# Mutating a nanobody against the anti-sigma F factor antagonist

The surface this nanobody covers is made of helices and their adjoining loops. The loops offer a phenylalanine and several acidic side chains, while the helices add a pair of serines and patches of leucine and isoleucine. It belongs to the anti-sigma F factor antagonist from Bacillota.

Target sequence: MEIDLKVIRNTLVVKISGELDLLVAEKLRREIDSKIQSQQVKNLVLNLEKVSFIDSSGLGVIIGRYKRMNAENGRMYIVGASPAVEKILIFSGINKLVPLYRSEQDIINI

Starting nanobody: QVQLVESGGGLVQAGGSLRLSCAASGFSLSDFDNHWYRQAPGKEREWVAAINPIGDLEHYADSVKGRFTISRDNAKNTVYLQMNSLKPEDTAVYYCNVQRLRDFEDVIHYWGQGTQVTVSS

Predicted structure:
């Protein structure tokens, strides 16, 4: 499991590799919140292209970060979900809250 | 009371098989993700396998792919881990974990007490 965070202007891009599960969820939450608190983040992009699995703890982090971004008049996006991960996101209803794109380029060109 | 009880651990020779069970009481597993984790002596706890509530999405750590199979029987309120082709590296305490998203960031989760698996060479 690896987490990579990059801030470019007002966009925080978080790339996760491996399983987004109970063991990782708290670390991910803290690292995202630290960047949001320390920098002027208006866009949060979760890049899931190397994520093999998401459990309820991972879904909770996604929903919680959506609520935080929305409360601060920011935006959140998910990119790169595999078909299996996308199915999980749709079943949970996250796709109704957070737009899903195939790649980061799709967001930038919008 | 809510309980999650693992069973089926033990001592087995390399190449052998074991089937772990995780039986839930006091709640229904039907809405929970189920996970197996393991912790070898001197190492951090690591994820092994997961199955979604419906039972149609299964995921495995690379170290166990093709050898372990997670399954669930909602009628028996039980989740299983079939472990084949066991190696000494599989020696660990195996923990059952179940999770359900309740409200926003509020995740209900329960752990079992663990069951020891020892694989002799």
């Amino acid at each position: 499991m690896e987490i990579d965070l990059k801030v470019i202007r007002n966009t925080l891009v978080v790339k996760i590799s491996g399983e987004l599960d109970l063991l990782v969820a708290e670390k991910l939450r803290r690292e995202i919140d630290s960047k949001i608190q320390s920098q002027q983040v208006k866009n949060l992009v979760l890049n899931l292209e190397k994520v093999s699995f998401i459990d309820s703890s991972g879904l909770g982090v996604i929903i919680g970060r959506y609520k935080r971004m929305n409360a601060e008049n920011g935006r959140m996006y998910i990119v790169g979900a595999s078909p299996a991960v996308e199915k999980i996101l749709i079943f949970s209803g996250i796709n109704k809250l957070v737009p899903l794109y195939r790649s980061e380029q799709d967001i930038i060109n919008i | 009371q809510v309980q999650l009880v693992e069973s089926g651990g033990g001592l087995v020779q390399a190449g052998g098989s074991l089937r772990l069970s995780c039986a839930a009481s006091g709640f229904s597993l039907s809405d929970f993700d189920n996970h197996w984790y393991r912790q070898a002596p001197g190492k951090e706890r690591e994820w092994v396998a997961a199955i979604n509530p419906i039972g149609d999405l299964e995921h495995y750590a690379d170290s166990v792919k093709g050898r372990f199979t997670i399954s669930r029987d909602n009628a028996k309120n039980t989740v299983y881990l079939q472990m084949n082709s066991l190696k000494p590296e599989d020696t660990a305490v195996y923990y059952c974990n179940v999770q359900r998203l309740r409200d926003f960031e509020d995740v209900i989760h329960y752990w079992g007490q663990g069951t020891q698996v020892t694989v002799s060479s």

The structures and outcomes here are all computed, and none comes from an experiment. Numbering runs sequentially along each chain and follows no antibody scheme. Each mutant is built on, and compared with, the parent sequence, meaning the best design so far.

## p.Asp33Tyr/p.Asp56Arg/p.Leu57Phe

Problem: Binder Asp33, in CDR1, hydrogen-bonds to the side chain and backbone of target Ser56. In CDR2, Asp56 has no lasting contact and Leu57 rests against target Lys87. With p.Asp33Tyr/p.Asp56Arg/p.Leu57Phe, would predicted binding get stronger?

Solution: No, it is predicted to weaken greatly, and the nanobody cannot be placed reliably. Losing the Ser56 bonds may contribute, but the mutations are not separated here.

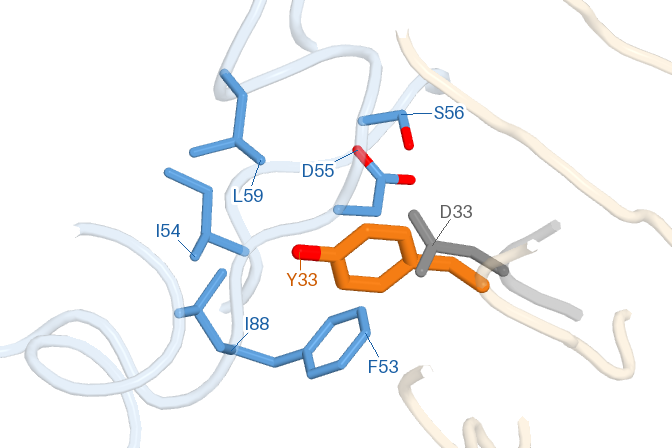
The p.Asp33Tyr site near target Phe53, Asp55 and Ser56, with the old side chain gray, the new one orange and target residues blue. In every panel, a dashed line is a polar contact in that particular model; the description keeps to bonds found in a majority of the models.

## p.Leu101Asn

Problem: Leu101, in the binder's CDR3, grazes target Ser56, Leu59, Gly60 and Ile63. Where does p.Leu101Asn fall in the predictions: stronger binder, weaker binder or no change?

Solution: A much weaker predicted binder, with no dependable binding mode. A polar amide probably suits this largely nonpolar stretch of helix poorly.

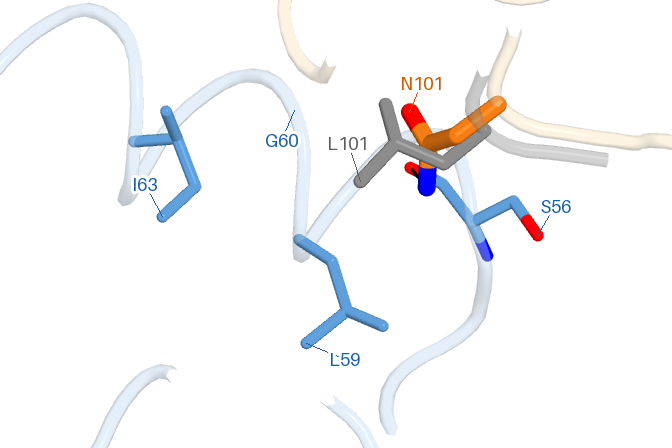
The p.Leu101Asn site with target Ser56, Leu59, Gly60 and Ile63.

## p.Arg100Gly

Problem: CDR3 Arg100 only brushes target Ser56. Would p.Arg100Gly be expected to mature affinity?

Solution: No, predicted affinity erodes and the docking becomes uncertain. So faint a contact hardly explains this, although glycine may loosen the loop.

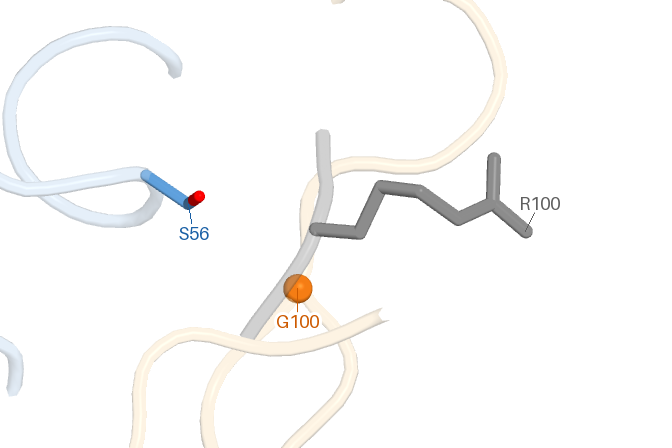
The p.Arg100Gly site beside target Ser56.

## p.Glu105Gly

Problem: CDR3 Glu105 lies against target Gly64 and forms a salt bridge with target Arg65. Is p.Glu105Gly predicted to be better, worse or a tie?

Solution: Better in the model, so it joins the parent sequence. The salt bridge goes, and Gly105 merely skims target Gly60 and Ile63. However, binder Leu101 now settles onto target Leu59 and Ile63, and binder Phe104 trades its contact with Ile63 for a backbone hydrogen bond to target Lys67. Binder Gln99 loses its packing against target Asp55. Glycine plausibly lets CDR3 reseat in a way worth more than the lost charge pair.

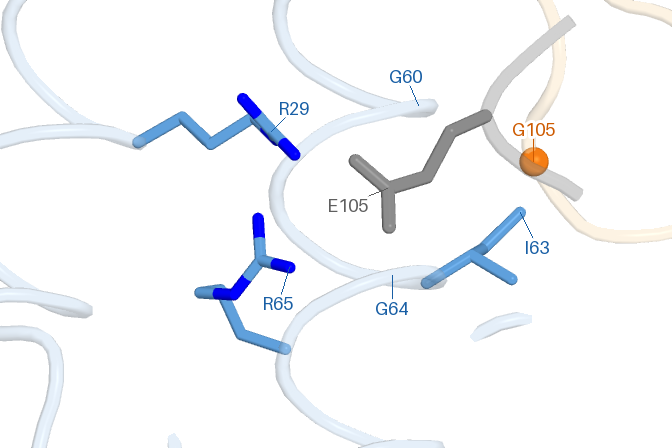
The p.Glu105Gly site with target Gly60, Ile63, Gly64 and Arg65.

## p.Leu101Lys

Problem: Binder Leu101 now sits against target Leu59 and Ile63. If the nanobody carried p.Leu101Lys, would modelled binding strengthen?

Solution: No, it is predicted to weaken sharply, and no convincing complex emerges. Putting a charge against these hydrocarbon side chains is likely costly.

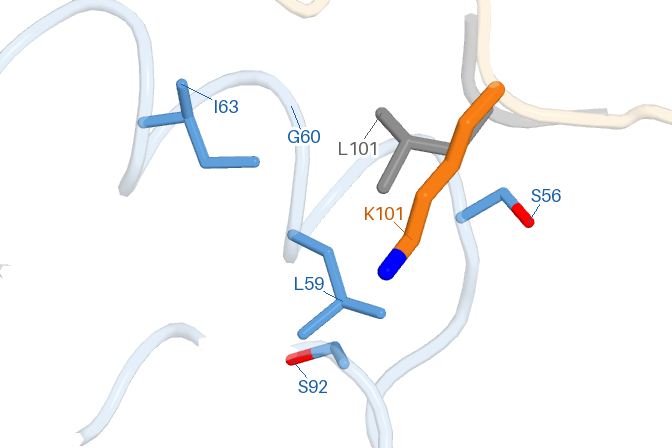
The p.Leu101Lys mutant laid onto the earlier design's pose, near target Leu59, Gly60 and Ile63.

## p.Leu101Pro

Problem: The mutation p.Leu101Pro replaces the same binder leucine over target Leu59 and Ile63. Is the predicted binder stronger, weaker or unchanged?

Solution: Far weaker by prediction, with its position unresolved. Proline has less reach than leucine and restricts the backbone, and either could spoil the fit.

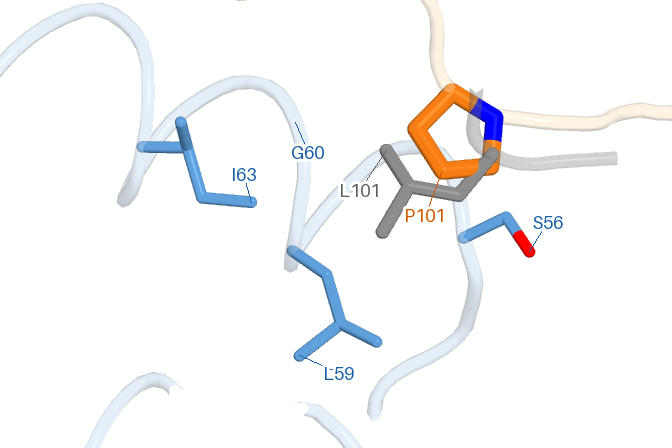
The p.Leu101Pro site with target Ser56, Leu59, Gly60 and Ile63.

## p.Gln99Leu/p.Leu101Ile/p.Gly105Lys

Problem: In CDR3, Gln99 hydrogen-bonds to target Asp55 and Ser57, Leu101 covers target Leu59 and Ile63, and Gly105 skims target Gly60 and Ile63. Would p.Gln99Leu/p.Leu101Ile/p.Gly105Lys mature computed affinity?

Solution: No, computed affinity falls steeply, without a trustworthy docking. Leucine cannot make glutamine's side-chain hydrogen bonds, isoleucine branches closer to the backbone, and lysine lacks glycine's flexibility. Any of these could be responsible.

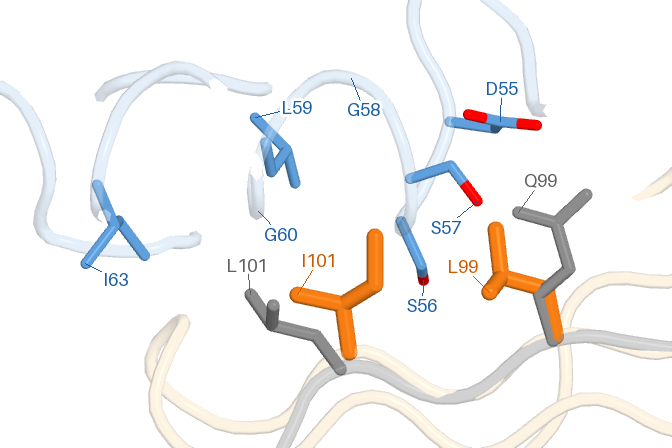
The p.Gln99Leu/p.Leu101Ile sites laid onto the earlier design's pose, near target Asp55, Ser57, Leu59 and Ile63.

## p.Asn52Ile

Problem: Asn52, in CDR2, makes no persistent contact with the target. Which predicted tag fits p.Asn52Ile: better, worse or tie?

Solution: Better, as modelled, and it is carried forward. Ile52 reaches target Phe53 and Ile88. Binder Trp47 also meets Phe53, and the backbone of binder Leu101 gains a hydrogen bond to target Ser56. Fuller hydrophobic cover around Phe53 seems to outweigh a new close approach between two negative charges, binder Asp33 and target Asp55.

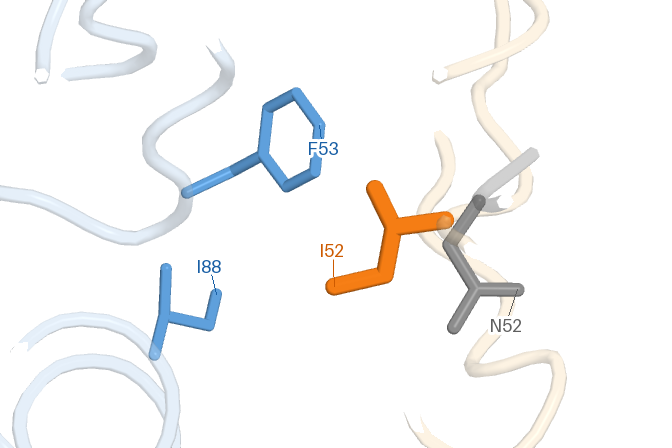
The p.Asn52Ile site with target Phe53 and Ile88.

## p.Asp33Ala/p.Asn97Gln/p.Gly105Ile

Problem: Binder Asp33 bonds to target Ser56 while sitting near the like charge of target Asp55. In CDR3, Asn97 lightly contacts target Leu22, as Gly105 does target Gly60 and Ile63. Would p.Asp33Ala/p.Asn97Gln/p.Gly105Ile strengthen predicted binding?

Solution: No, predicted binding is much weaker and the arrangement uncertain. Alanine removes the repulsion but also the side-chain hydrogen bonds, and isoleucine may stiffen CDR3. No single mutation can take the blame.

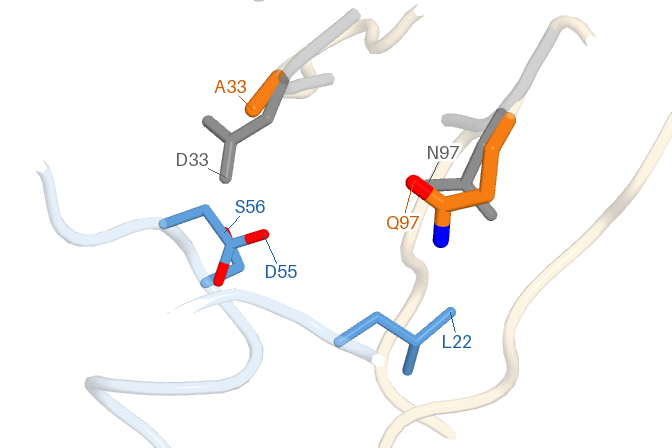
The p.Asp33Ala/p.Asn97Gln sites laid onto the earlier design's pose, with target Leu22, Asp55 and Ser56.

## p.Asp33Pro

Problem: Here p.Asp33Pro alone replaces the binder aspartate that holds target Ser56 and neighbours target Asp55. Does the prediction give a stronger binder, a weaker one or no change?

Solution: A far weaker predicted binder that finds no clear seat. The Ser56 bonds probably matter more than the repulsion, though proline could also distort CDR1.

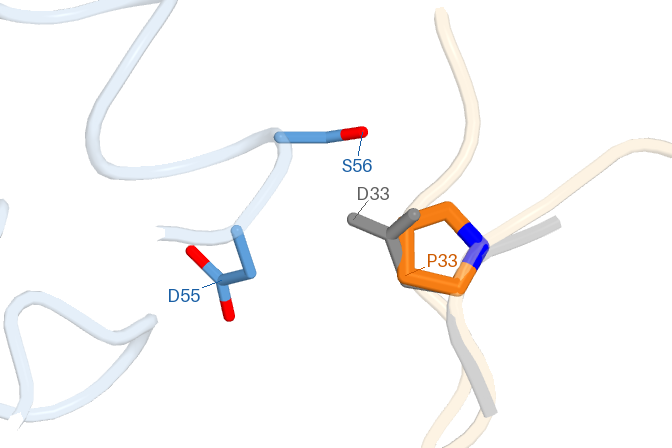
The p.Asp33Pro mutant laid onto the earlier design's pose, beside target Asp55 and Ser56.

## p.His35Trp

Problem: CDR1 His35 lies against target Phe53 and Asp55 and hydrogen-bonds to the latter. Would p.His35Trp count as affinity-maturing in the model?

Solution: No, modelled affinity drops heavily and the complex is poorly defined. Tryptophan is probably too bulky to keep histidine's fit and bonding geometry.

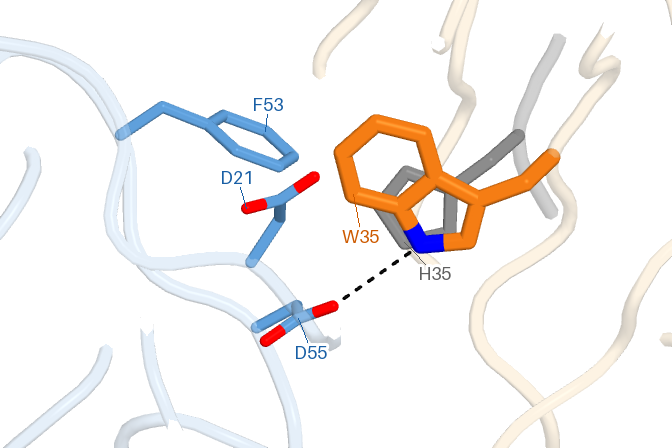
The p.His35Trp site with target Asp21, Phe53 and Asp55.

## p.Leu101Phe

Problem: Binder Leu101 contacts target Leu59 and Ile63, and its backbone bonds to target Ser56. Should p.Leu101Phe be tagged better, worse or tie?

Solution: Far worse in the prediction, with no reliable placement. Phenylalanine is nonpolar too, which suggests that leucine's shape matters as well as its hydrophobicity.

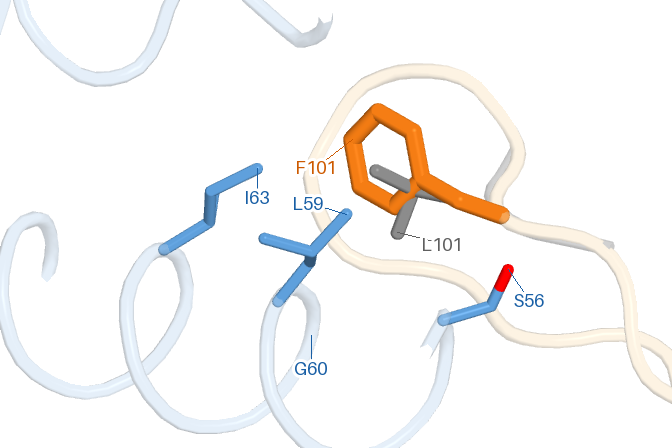
The p.Leu101Phe site with target Ser56, Leu59, Gly60 and Ile63.

## p.Gln99Asn

Problem: Binder Gln99 hydrogen-bonds to target Asp55 and to the side chain and backbone of target Ser57. If p.Gln99Asn shortened it by one carbon, would predicted binding get stronger?

Solution: Yes, it is predicted to strengthen, and Asn99 enters the parent sequence. It keeps the Asp55 bond and loses those to Ser57, while binder Asp33 now nestles against Asp55. The shorter amide may let its neighbours fit more closely, but the contacts alone do not clearly explain the gain.

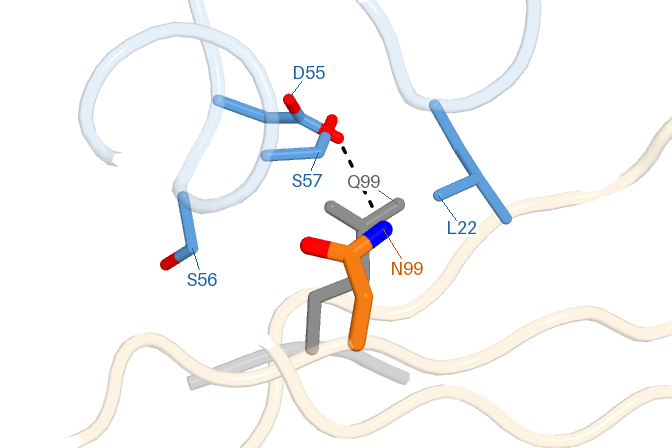
The p.Gln99Asn site with target Leu22, Asp55, Ser56 and Ser57.

## p.Ile54Leu

Problem: The binder's Ile54, in CDR2, leans on target Phe91. Which predicted bin takes p.Ile54Leu: stronger, weaker or no change?

Solution: Essentially no predicted change, so the parent sequence keeps isoleucine. Leucine also meets Phe91, and binder Asn99 picks up a hydrogen bond to target Ser57. This contact apparently accepts either isomer.

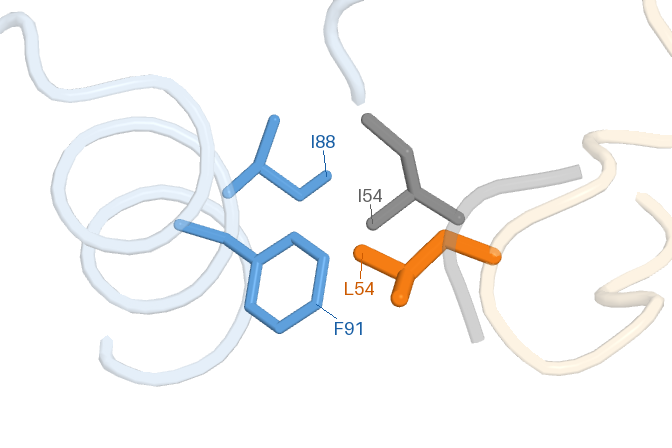
The p.Ile54Leu site with target Ile88 and Phe91.

## p.Ser28Thr/p.Pro53Ala/p.Arg102Leu

Problem: Ser28 in CDR1, Pro53 in CDR2 and Arg102 in CDR3 all lack a stable target contact. Would p.Ser28Thr/p.Pro53Ala/p.Arg102Leu be expected to mature affinity?

Solution: Yes, predicted affinity improves, and all three are kept. None of the new residues holds the target either. Elsewhere, binder Asn99 gains a hydrogen bond to target Ser57, and binder Ala50 loses contact with target Phe53. That Ser57 bond also appears in the previous tie, so it is a poor explanation. An indirect effect on loop shape is possible, but no one mutation can be credited.

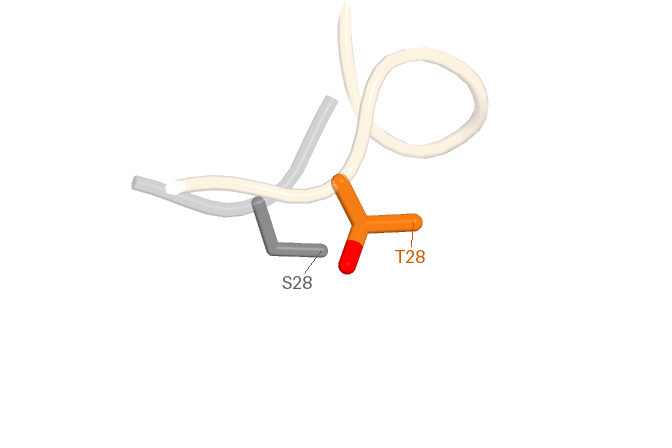
The p.Ser28Thr site, with no target residue near enough to draw.

## p.Leu101Tyr

Problem: Binder Leu101 now presses against target Ser56, Leu59 and Ile63, with its backbone bonded to Ser56. Is p.Leu101Tyr better, worse or a tie in the model?

Solution: Worse by prediction, so leucine stays. Tyr101 keeps the backbone bond and the Ser56 and Leu59 contacts, but meets target Gly60 in place of Ile63. Binder Asn99 also loses a bond to target Ser57. A flat ring probably matches this patch less well than a branched chain. Why tyrosine keeps a defined pose when phenylalanine does not is unclear, and their parent sequences differ.

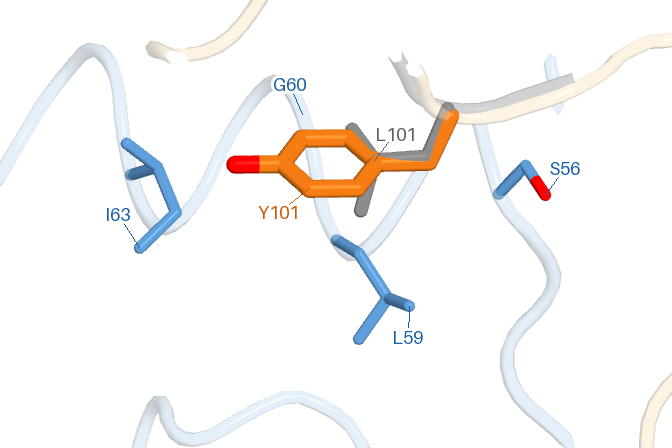
The p.Leu101Tyr site with target Ser56, Leu59, Gly60 and Ile63.

## p.Asp103Glu

Problem: CDR3 Asp103 has no regular partner on the target. With p.Asp103Glu, would computed binding get stronger?

Solution: No, computed binding stays about the same, and aspartate is retained. Glutamate finds no partner either, and with the charge preserved it probably alters little.

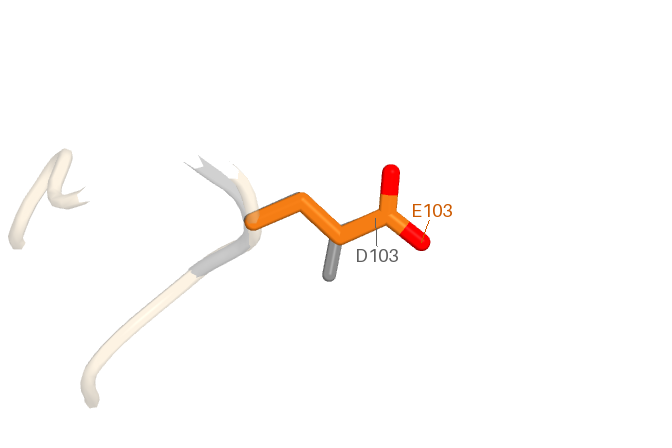
The p.Asp103Glu site, with no target residue near enough to draw.

## The resulting nanobody

The best design carries p.Ser28Thr/p.Asn52Ile/p.Pro53Ala/p.Gln99Asn/p.Arg102Leu/p.Glu105Gly. It is predicted to be far better than the starting nanobody, and its interface is modelled with confidence.

Final sequence: QVQLVESGGGLVQAGGSLRLSCAASGFTLSDFDNHWYRQAPGKEREWVAAIIAIGDLEHYADSVKGRFTISRDNAKNTVYLQMNSLKPEDTAVYYCNVNRLLDFGDVIHYWGQGTQVTVSS

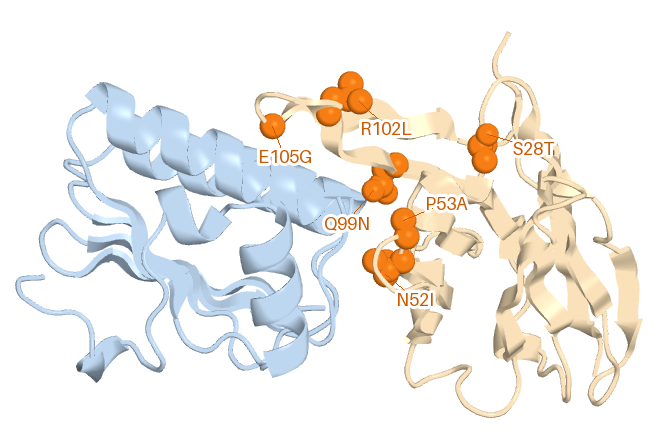
The whole final complex, with the target pale blue, the binder pale orange and side chains that differ from the start as orange spheres.

## What this target wants from a binder

At target Asp55, Ser56 and Ser57, the predictions favor compact hydrogen-bonding partners: binder Asp33, His35 and Asn99. Around target Phe53 they favor nonpolar and ring surfaces, supplied by binder Ile52 together with His35, Trp47 and His59. Target Phe91 accepts isoleucine or leucine at binder position 54.

Over target Leu59 and Ile63, leucine at binder position 101 outperforms every replacement tried. Glycine at 105 appears to help seat it and to bring the backbone of binder Phe104 to target Lys67. Binder Tyr37, Arg45, His109 and Trp111 cover target Asp21 through Leu23, though no mutant tests them.

The predictions argue against asparagine, lysine, proline or an aromatic ring at binder position 101, and against proline at 33, tryptophan at 35 and glycine at 100. Every mutant that gives up Asp33 fares much worse, so they favor keeping it despite the acidic target residue next to it.